# A nanobody against a Ruminococcus STAS-like domain

The target is a STAS-like domain-containing protein from Ruminococcus.

Target sequence: MNENTTNIIVKDYINKTQAITTADAEIIFKVISSIFDKSENVKLDFSDLNLVLSCFLNRAVGDLYGKYSNDFIKEHLSFSNVTDSDAIILKNVVDRAKDYYKDEDKAKERLKEAFNDD

Starting nanobody, numbered sequentially along its chain: EVQLVESGGGLVQAGGSLRLSCAASGSIEDSLFMRWYRQAPGKQRELVASIDLFGGKEYVDSVKGRFTISRDNAENTLYLQMNSLKPEDTAVYYCWDADGGDDEDGYWGQGTQVTVSS

Backbone model:
Amino acid sequence: MNENTTNIIVKDYINKTQAITTADAEIIFKVISSIFDKSENVKLDFSDLNLVLSCFLNRAVGDLYGKYSNDFIKEHLSFSNVTDSDAIILKNVVDRAKDYYKDEDKAKERLKEAFNDD
Amino acid sequence: EVQLVESGGGLVQAGGSLRLSCAASGSIEDSLFMRWYRQAPGKQRELVASIDLFGGKEYVDSVKGRFTISRDNAENTLYLQMNSLKPEDTAVYYCWDADGGDDEDGYWGQGTQVTVSS
Repeated sequence: MNENTTNIIVKDYINKTQAITTADAEIIFKVISSIFDKSENVKLDFSDLNLVLSCFLNRAVGDLYGKYSNDFIKEHLSFSNVTDSDAIILKNVVDRAKDYYKDEDKAKERLKEAFNDD
Repeated sequence: EVQLVESGGGLVQAGGSLRLSCAASGSIEDSLFMRWYRQAPGKQRELVASIDLFGGKEYVDSVKGRFTISRDNAENTLYLQMNSLKPEDTAVYYCWDADGGDDEDGYWGQGTQVTVSS
């Protein structure tokens, strides 16, 4: 375990037990990003969450793959107190985010090539 | 498809030790969560230990300090070291992987019996 790990208790940051809105997810995304920008570690703690939706996790976690490399996230992010059902949702969110941002990069390269073909 | 096969179960006296292994048919390097569950007769399956992609580890309170989860990505194997075993640890132990199954279920092993005699 890394010395510089911040435990983010989702319930405490969003002040509710239901992780369902992108507005609440934005709070989590920004806190994770601020710690990652210092190259420090985050443990994302799902304690006492009664409902977790994919749209929340897409914004809070999935969108990190648009800002940080896969290897960086793998090295710096961990989870605690995730139910087995939420773990499956989270796995699907992560898989889709990796594919989305990989495809976005390919689209950007195609646009660059199209504009550079004189 | 990933297949999970547990081994290392058996009969042991209280206070003894066992090491369970879960061999995966494919790479576990990118498995977001791998877990050990157990199910005693007439009871619901319960989480025993979880390890995430970063190496973060969690345990149910009743096994903390006695059980250790680990994984060896080179051997594609998840382990559960069980020390100071008690009769209440008697159960079928299952390996679980969130990554590589259907979206709703994850992948389950078939289980290995652990019986702790008093």

All structures and binding effects described here are computed estimates that have not been tested by experiment.

## The rim and the target's V82 loop

With D30G/E104D, predicted binding goes down relative to the starting design. In that design, the binder's D30 in CDR1 only grazes target K74, and E104 in CDR3 only grazes target I88. The variant cannot be placed on the target with confidence. Such light contacts do not explain the loss, and the starting design remains the current lead.

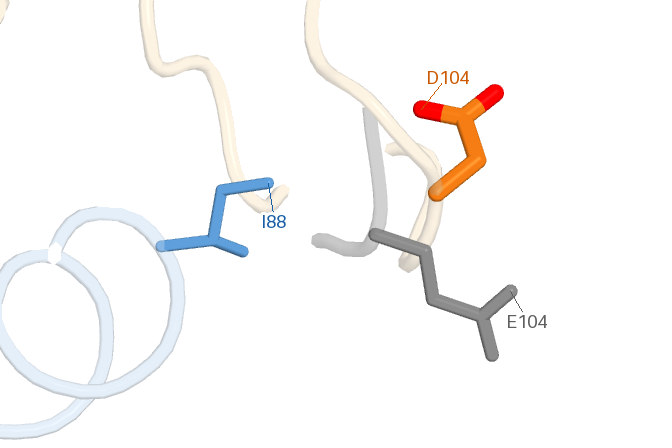
E104D is shown near target I88, with the old side chain in gray, the new one in orange and target residues in blue. The close-ups each come from a single predicted structure, whose polar contacts are dashed; the text counts only contacts that most of the models share.

As far as binding the target goes, R35S/D103I is predicted to be detrimental. The binder's R35, in CDR1, hydrogen-bonds to the backbone of V82 in a target loop, while D103 in CDR3 has no lasting partner. The variant has no reliable bound model. Serine is probably too short to reach that backbone, although either swap could contribute, and both are dropped.

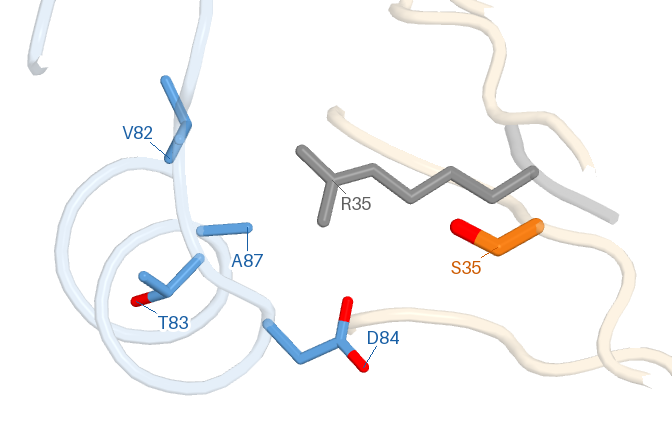
R35S is shown with target V82, T83, D84 and A87.

In the L32G/L53N variant, predicted recognition of the target is about equal to that of the current lead. The binder's L32 in CDR1 rests on L90 and K91 of a target helix, and L53 in CDR2 lies against target K74. Glycine keeps only a glancing contact with K91, and asparagine merely brushes K74 and K98. Neither leucine's packing seems essential, but the swaps bring no gain and are not kept.

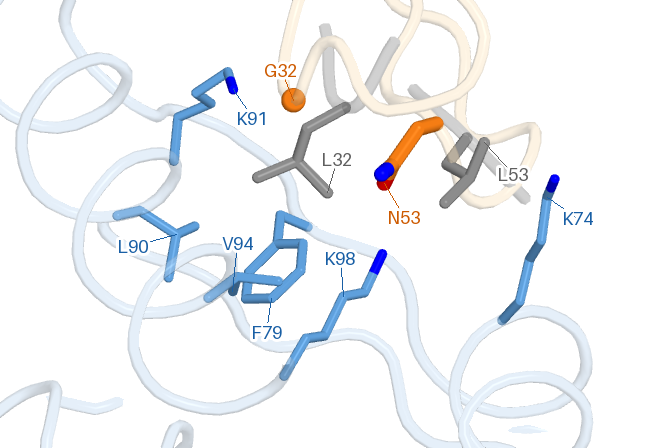
L32G/L53N is shown with target K74, F79, L90, K91, V94 and K98.

Introduced into the current lead, D103E produces essentially no net change in predicted binding. The swap keeps the negative charge and lengthens this CDR3 side chain by one methylene, so that it now just reaches target I88. A carboxylate has little to offer a hydrocarbon side chain, which may be why the contact adds nothing. The lead keeps D103.

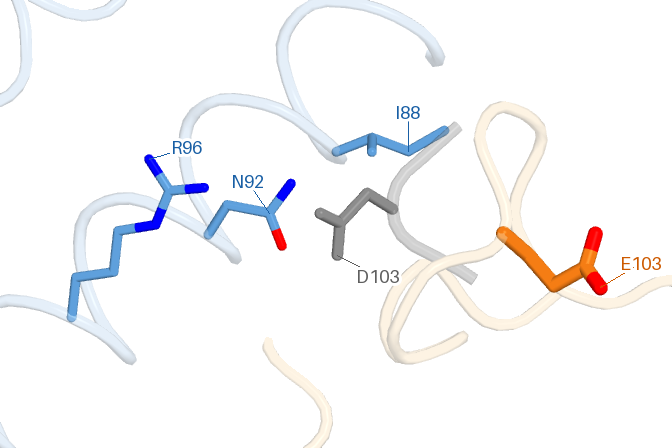
D103E is shown with target I88, N92 and R96.

## The target's strand and the hydrophobic patch beside it

D52T likely makes a poorer binder than the current lead, according to the prediction. The binder's D52, in CDR2, hydrogen-bonds to the backbone of F79 in a target strand. With threonine, no dependable complex emerges. Threonine can also form hydrogen bonds, but its branched shape and neutral hydroxyl probably cannot reproduce the carboxylate's geometry, so D52 stays.

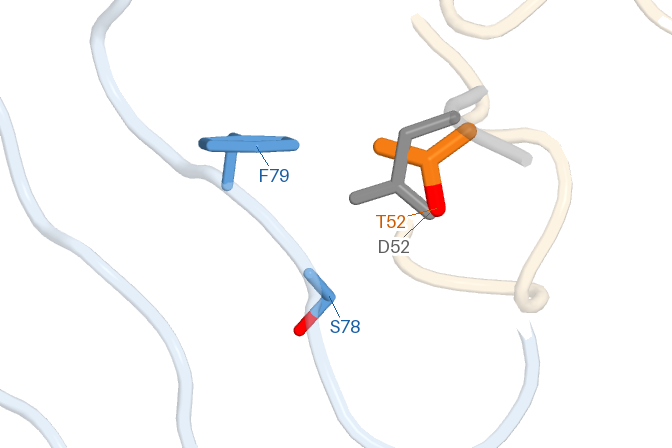
D52T, overlaid on the earlier design's pose, is shown with target S78 and F79.

What happens to modeled binding with F33V/E58S is that it goes down. The binder's F33, in CDR1, sits on a hydrophobic patch formed by target F79, V82, A87 and L90. E58, in CDR2, lies against target S80 and hydrogen-bonds to the backbone of N81. The variant's position on the target is uncertain. Both replacements are shorter and plausibly fail to reach these partners, but their effects cannot be separated. Neither is retained.

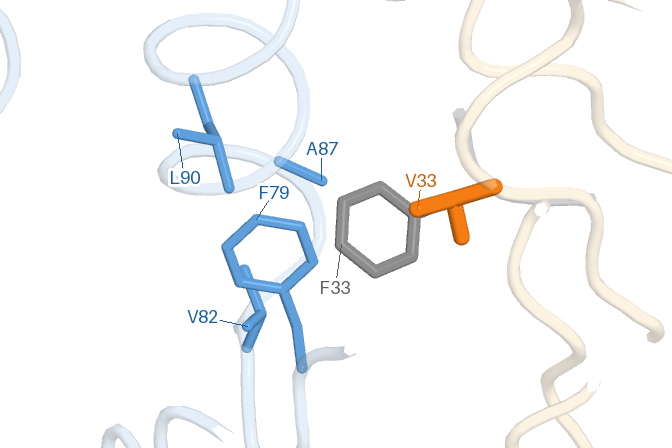
F33V, overlaid on the earlier design's pose, is shown with target F79, V82, A87 and L90.

## The face of the target's K91 helix

For binding to the target, L32P is computed to be detrimental. The lead's leucine covers target L90 and K91, whereas the proline variant yields no trustworthy complex. Lost packing alone is an unlikely explanation, since glycine was tolerated here alongside L53N. Proline restricts the backbone and removes its amide hydrogen, which may distort CDR1 right next to F33. L32 is kept.

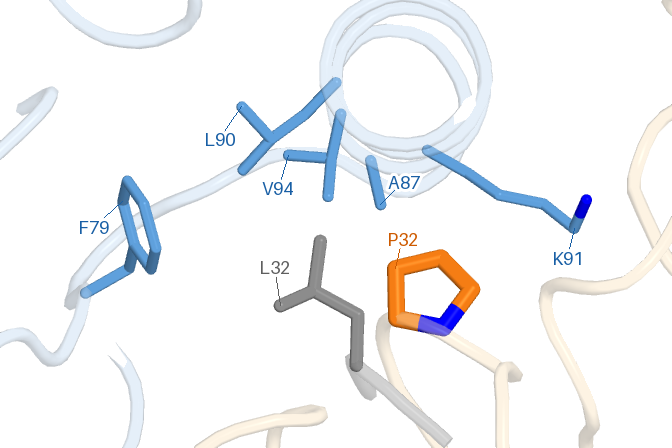
L32P is shown with target F79, A87, L90, K91 and V94.

In the A98V/D99K variant, recognition of the target is predicted to improve over the current lead. In CDR3, A98 makes only faint contact with target A87 and K91, while the larger valine settles against A87, I88 and K91. The binder's D99 forms a salt bridge with target K91 but also lies near the like-charged target D95. Lysine gives up the bridge, removes that repulsion and still leans on K91.

Elsewhere, binder D30 comes close to target D95, binder L53 loses its packing on K74, and binder W96 loses its packing on I88. Better coverage of the helix and the change in charge may outweigh these costs, though neither swap is tested alone. This variant becomes the current lead.

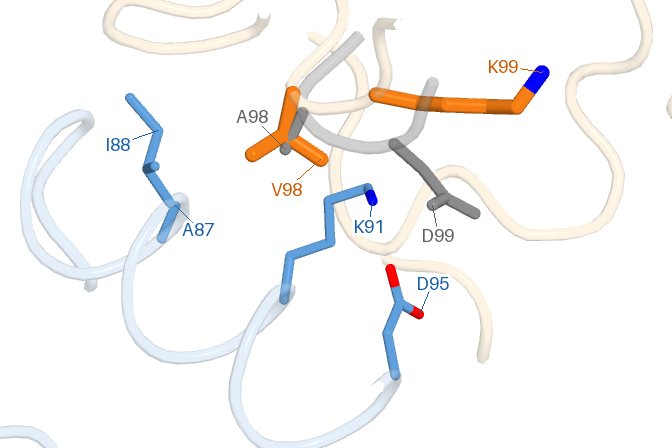
A98V/D99K is shown with target A87, I88, K91 and D95.

## CDR1 and its neighbors

Introduced into the new lead, L32D/R35Y produces a large predicted loss in binding. In this lead, L32 covers target L90 and K91, and R35 makes both its hydrogen bond to the V82 backbone and a salt bridge with target D84. The variant finds no well-defined binding mode. Aspartate would put a charge against nonpolar surface, and tyrosine cannot form the salt bridge. Either could be costly, and both are discarded.

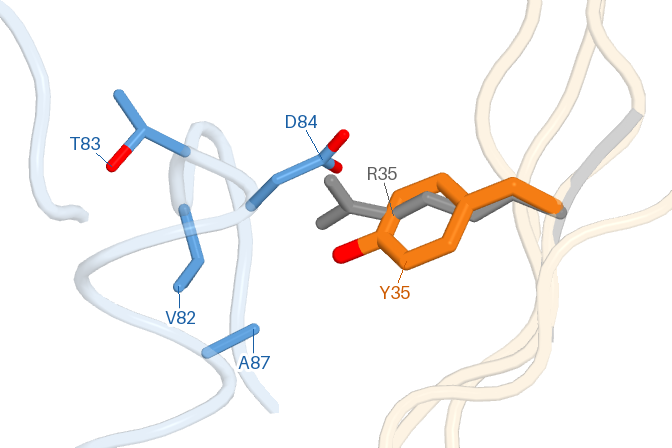
R35Y, overlaid on the earlier design's pose, is shown with target V82, T83, D84 and A87.

F33Y/D103N is modeled as likely a far poorer binder than the current lead. The binder's F33 occupies the patch of target F79, V82, A87 and L90, while D103 only skims target I88. No convincing complex forms after the swaps. Tyrosine's hydroxyl may be hard to accommodate among nonpolar side chains, which together with F33V hints at a close fit for phenylalanine. Neither swap at 33 is isolated, however, and the lead is unchanged.

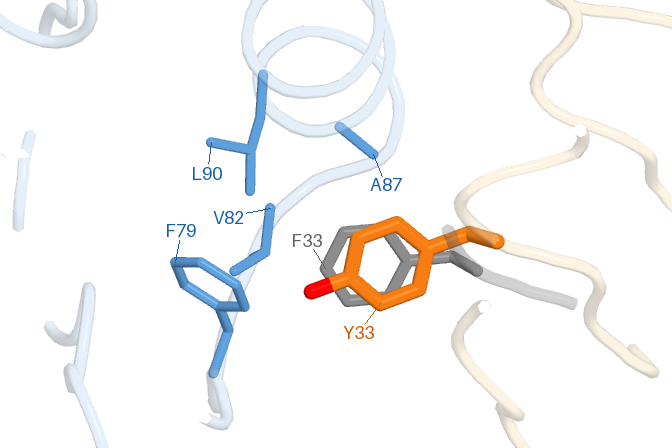
F33Y is shown with target F79, V82, A87 and L90.

With L32Q/V98D, predicted binding goes down sharply. Both original binder residues lie on the target helix, L32 against L90 and K91, and V98 against A87, I88 and K91. The variant cannot be docked reliably. Polar groups must shed water to sit on such largely hydrocarbon surfaces, and the nearby lysine charge apparently does not repay that cost. The pair is set aside, with each swap's share unknown.

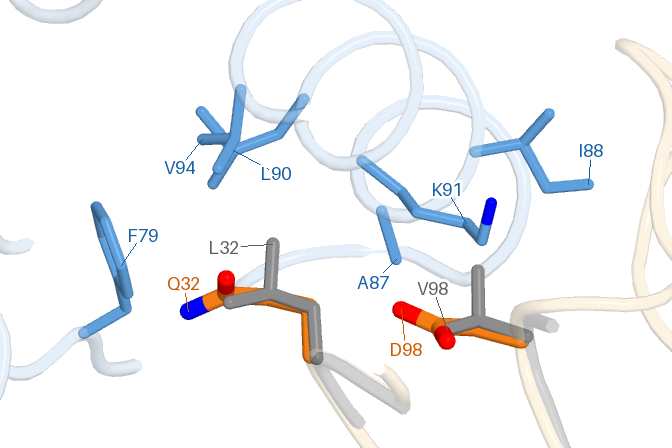
L32Q/V98D, overlaid on the earlier design's pose, is shown with target F79, A87, I88, L90, K91 and V94.

## Along the strand, from K74 to V82

As far as predicted binding goes, F54A is highly beneficial. The binder's F54, in CDR2, presses on target K74, L77, S78 and F79, whereas alanine rests only on S78. Meanwhile, binder L53 regains its packing on K74, and binder D30 no longer sits close to target D95. The ring may have been crowding the strand and keeping neighboring residues from seating well, so that a smaller contact gives a better overall fit. The F54A variant is now the current lead.

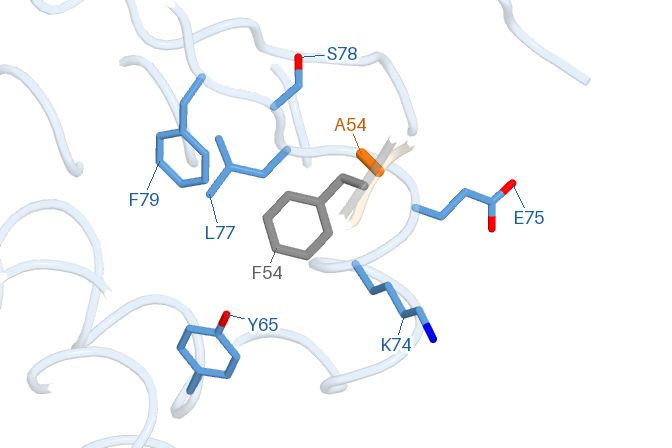
F54A is shown with target Y65, K74, E75, L77, S78 and F79.

In the A54G variant, modeled recognition of the target is roughly equal to that of the current lead. Removing the methyl group trades the packing on target S78 for slight contacts with K74 and L77, and binder W96 loses its packing on target D84. The similar result suggests that the absence of bulk at 54 matters more than any contact alanine makes. A54 is retained.

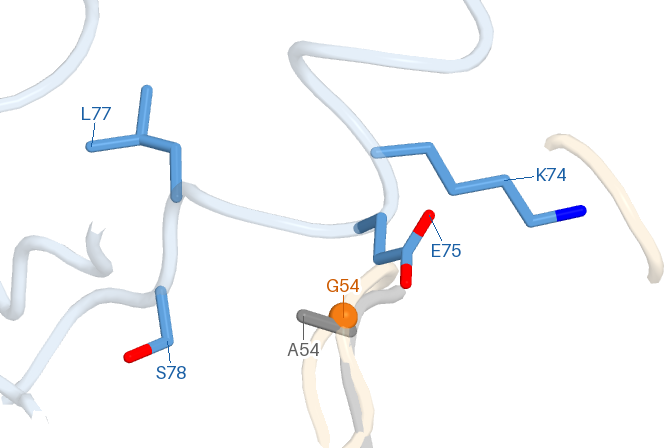
A54G is shown with target K74, E75, L77 and S78.

Introduced into the current lead, R35V produces a large loss in computed binding. The arginine hydrogen-bonds to the backbone of target V82, which valine's short, nonpolar side chain cannot do, and the variant has no credible placement. This single swap isolates the importance of R35 and fits the earlier losses in pairs containing serine or tyrosine here. The position appears to need a long, positively charged hydrogen-bond donor, and arginine stays.

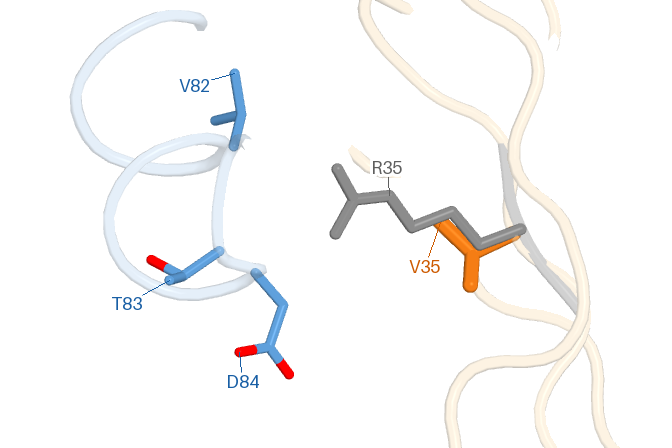
R35V, overlaid on the earlier design's pose, is shown with target V82, T83 and D84.

## CDR3 around target V94 and D95

G100L/D102S is predicted to give a much better binder than the current lead. In CDR3, G100 hardly meets target K91, and D102 has no consistent contact. Leucine now lies against target K91 and V94, and S102 makes a backbone hydrogen bond with K91. Binder G101 gains a backbone hydrogen bond with target D95. In CDR1, E29 gains one with target K74 and D30 forms a salt bridge to that same lysine, while V98 in CDR3 loses its packing on target A87.

A hydrophobic anchor and one fewer negative charge near target D95 may together settle the loop on the helix. Both swaps are carried forward in the new lead.

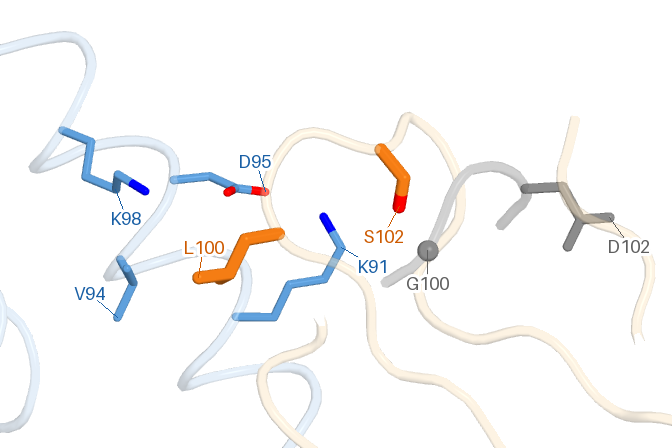
G100L/D102S is shown with target K91, V94, D95 and K98, with the old binder overlaid on the new pose.

What happens to predicted binding with L100K is that it falls steeply. Lysine leaves the leucine's site on target K91 and V94, lying instead against target D95 and forming a salt bridge with target D99. The backbone hydrogen bonds from binder E29, G101 and S102 to target K74, D95 and K91, respectively, all disappear. Leucine's packing seems to support this network, and an exposed ion pair does not make up for it. L100 is kept.

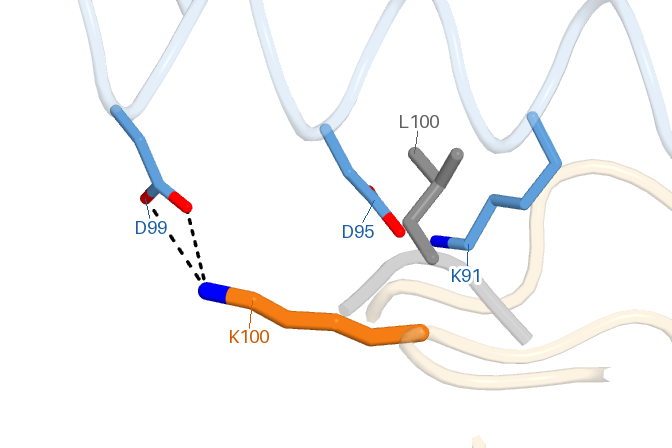
L100K is shown with target K91, D95 and D99, with the old binder overlaid on the new pose.

## What the target wants from a binder

The best design overall carries F54A/A98V/D99K/G100L/D102S. It is predicted to bind far better than the start, with a confidently modeled interface.

Final nanobody: EVQLVESGGGLVQAGGSLRLSCAASGSIEDSLFMRWYRQAPGKQRELVASIDLAGGKEYVDSVKGRFTISRDNAENTLYLQMNSLKPEDTAVYYCWDVKLGSDEDGYWGQGTQVTVSS

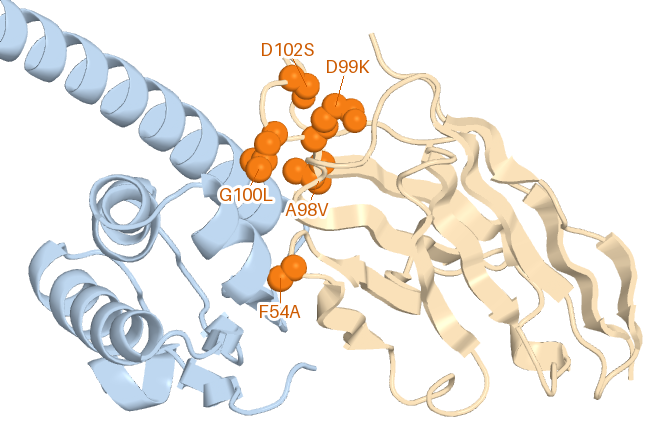
The whole final complex is shown with the target in pale blue, the binder in pale orange and the side chains that differ from the start as orange spheres.

The predictions favor nonpolar coverage of the target's helix and the adjoining patch. Binder F33 sits on target F79, V82, A87 and L90, W96 on D84, A87 and I88, V98 on K91, and L100 on K91 and V94. Support is most direct for leucine at 100, since 33 and 98 change only in pairs and 96 is never varied.

They also favor precisely placed polar groups facing the target's backbone: aspartate at binder 52 for F79, and arginine at 35 for V82 and the side chain of D84. Binder E58 bonds to the N81 backbone and framework Y37 to D84, though neither is tested alone. Binder position 54 does best small, as alanine or glycine, and the favored CDR3 has lysine at 99 and serine at 102 in place of aspartates.

The models argue against a bulky ring at binder 54, proline at 32, lysine at 100 and the replacements tried for R35 and D52. Less certainly, they disfavor polar side chains at 32 and 98 and departures from phenylalanine at 33. On this target, an extra contact or salt bridge appears worthwhile only if the surrounding packing and backbone hydrogen bonds survive it.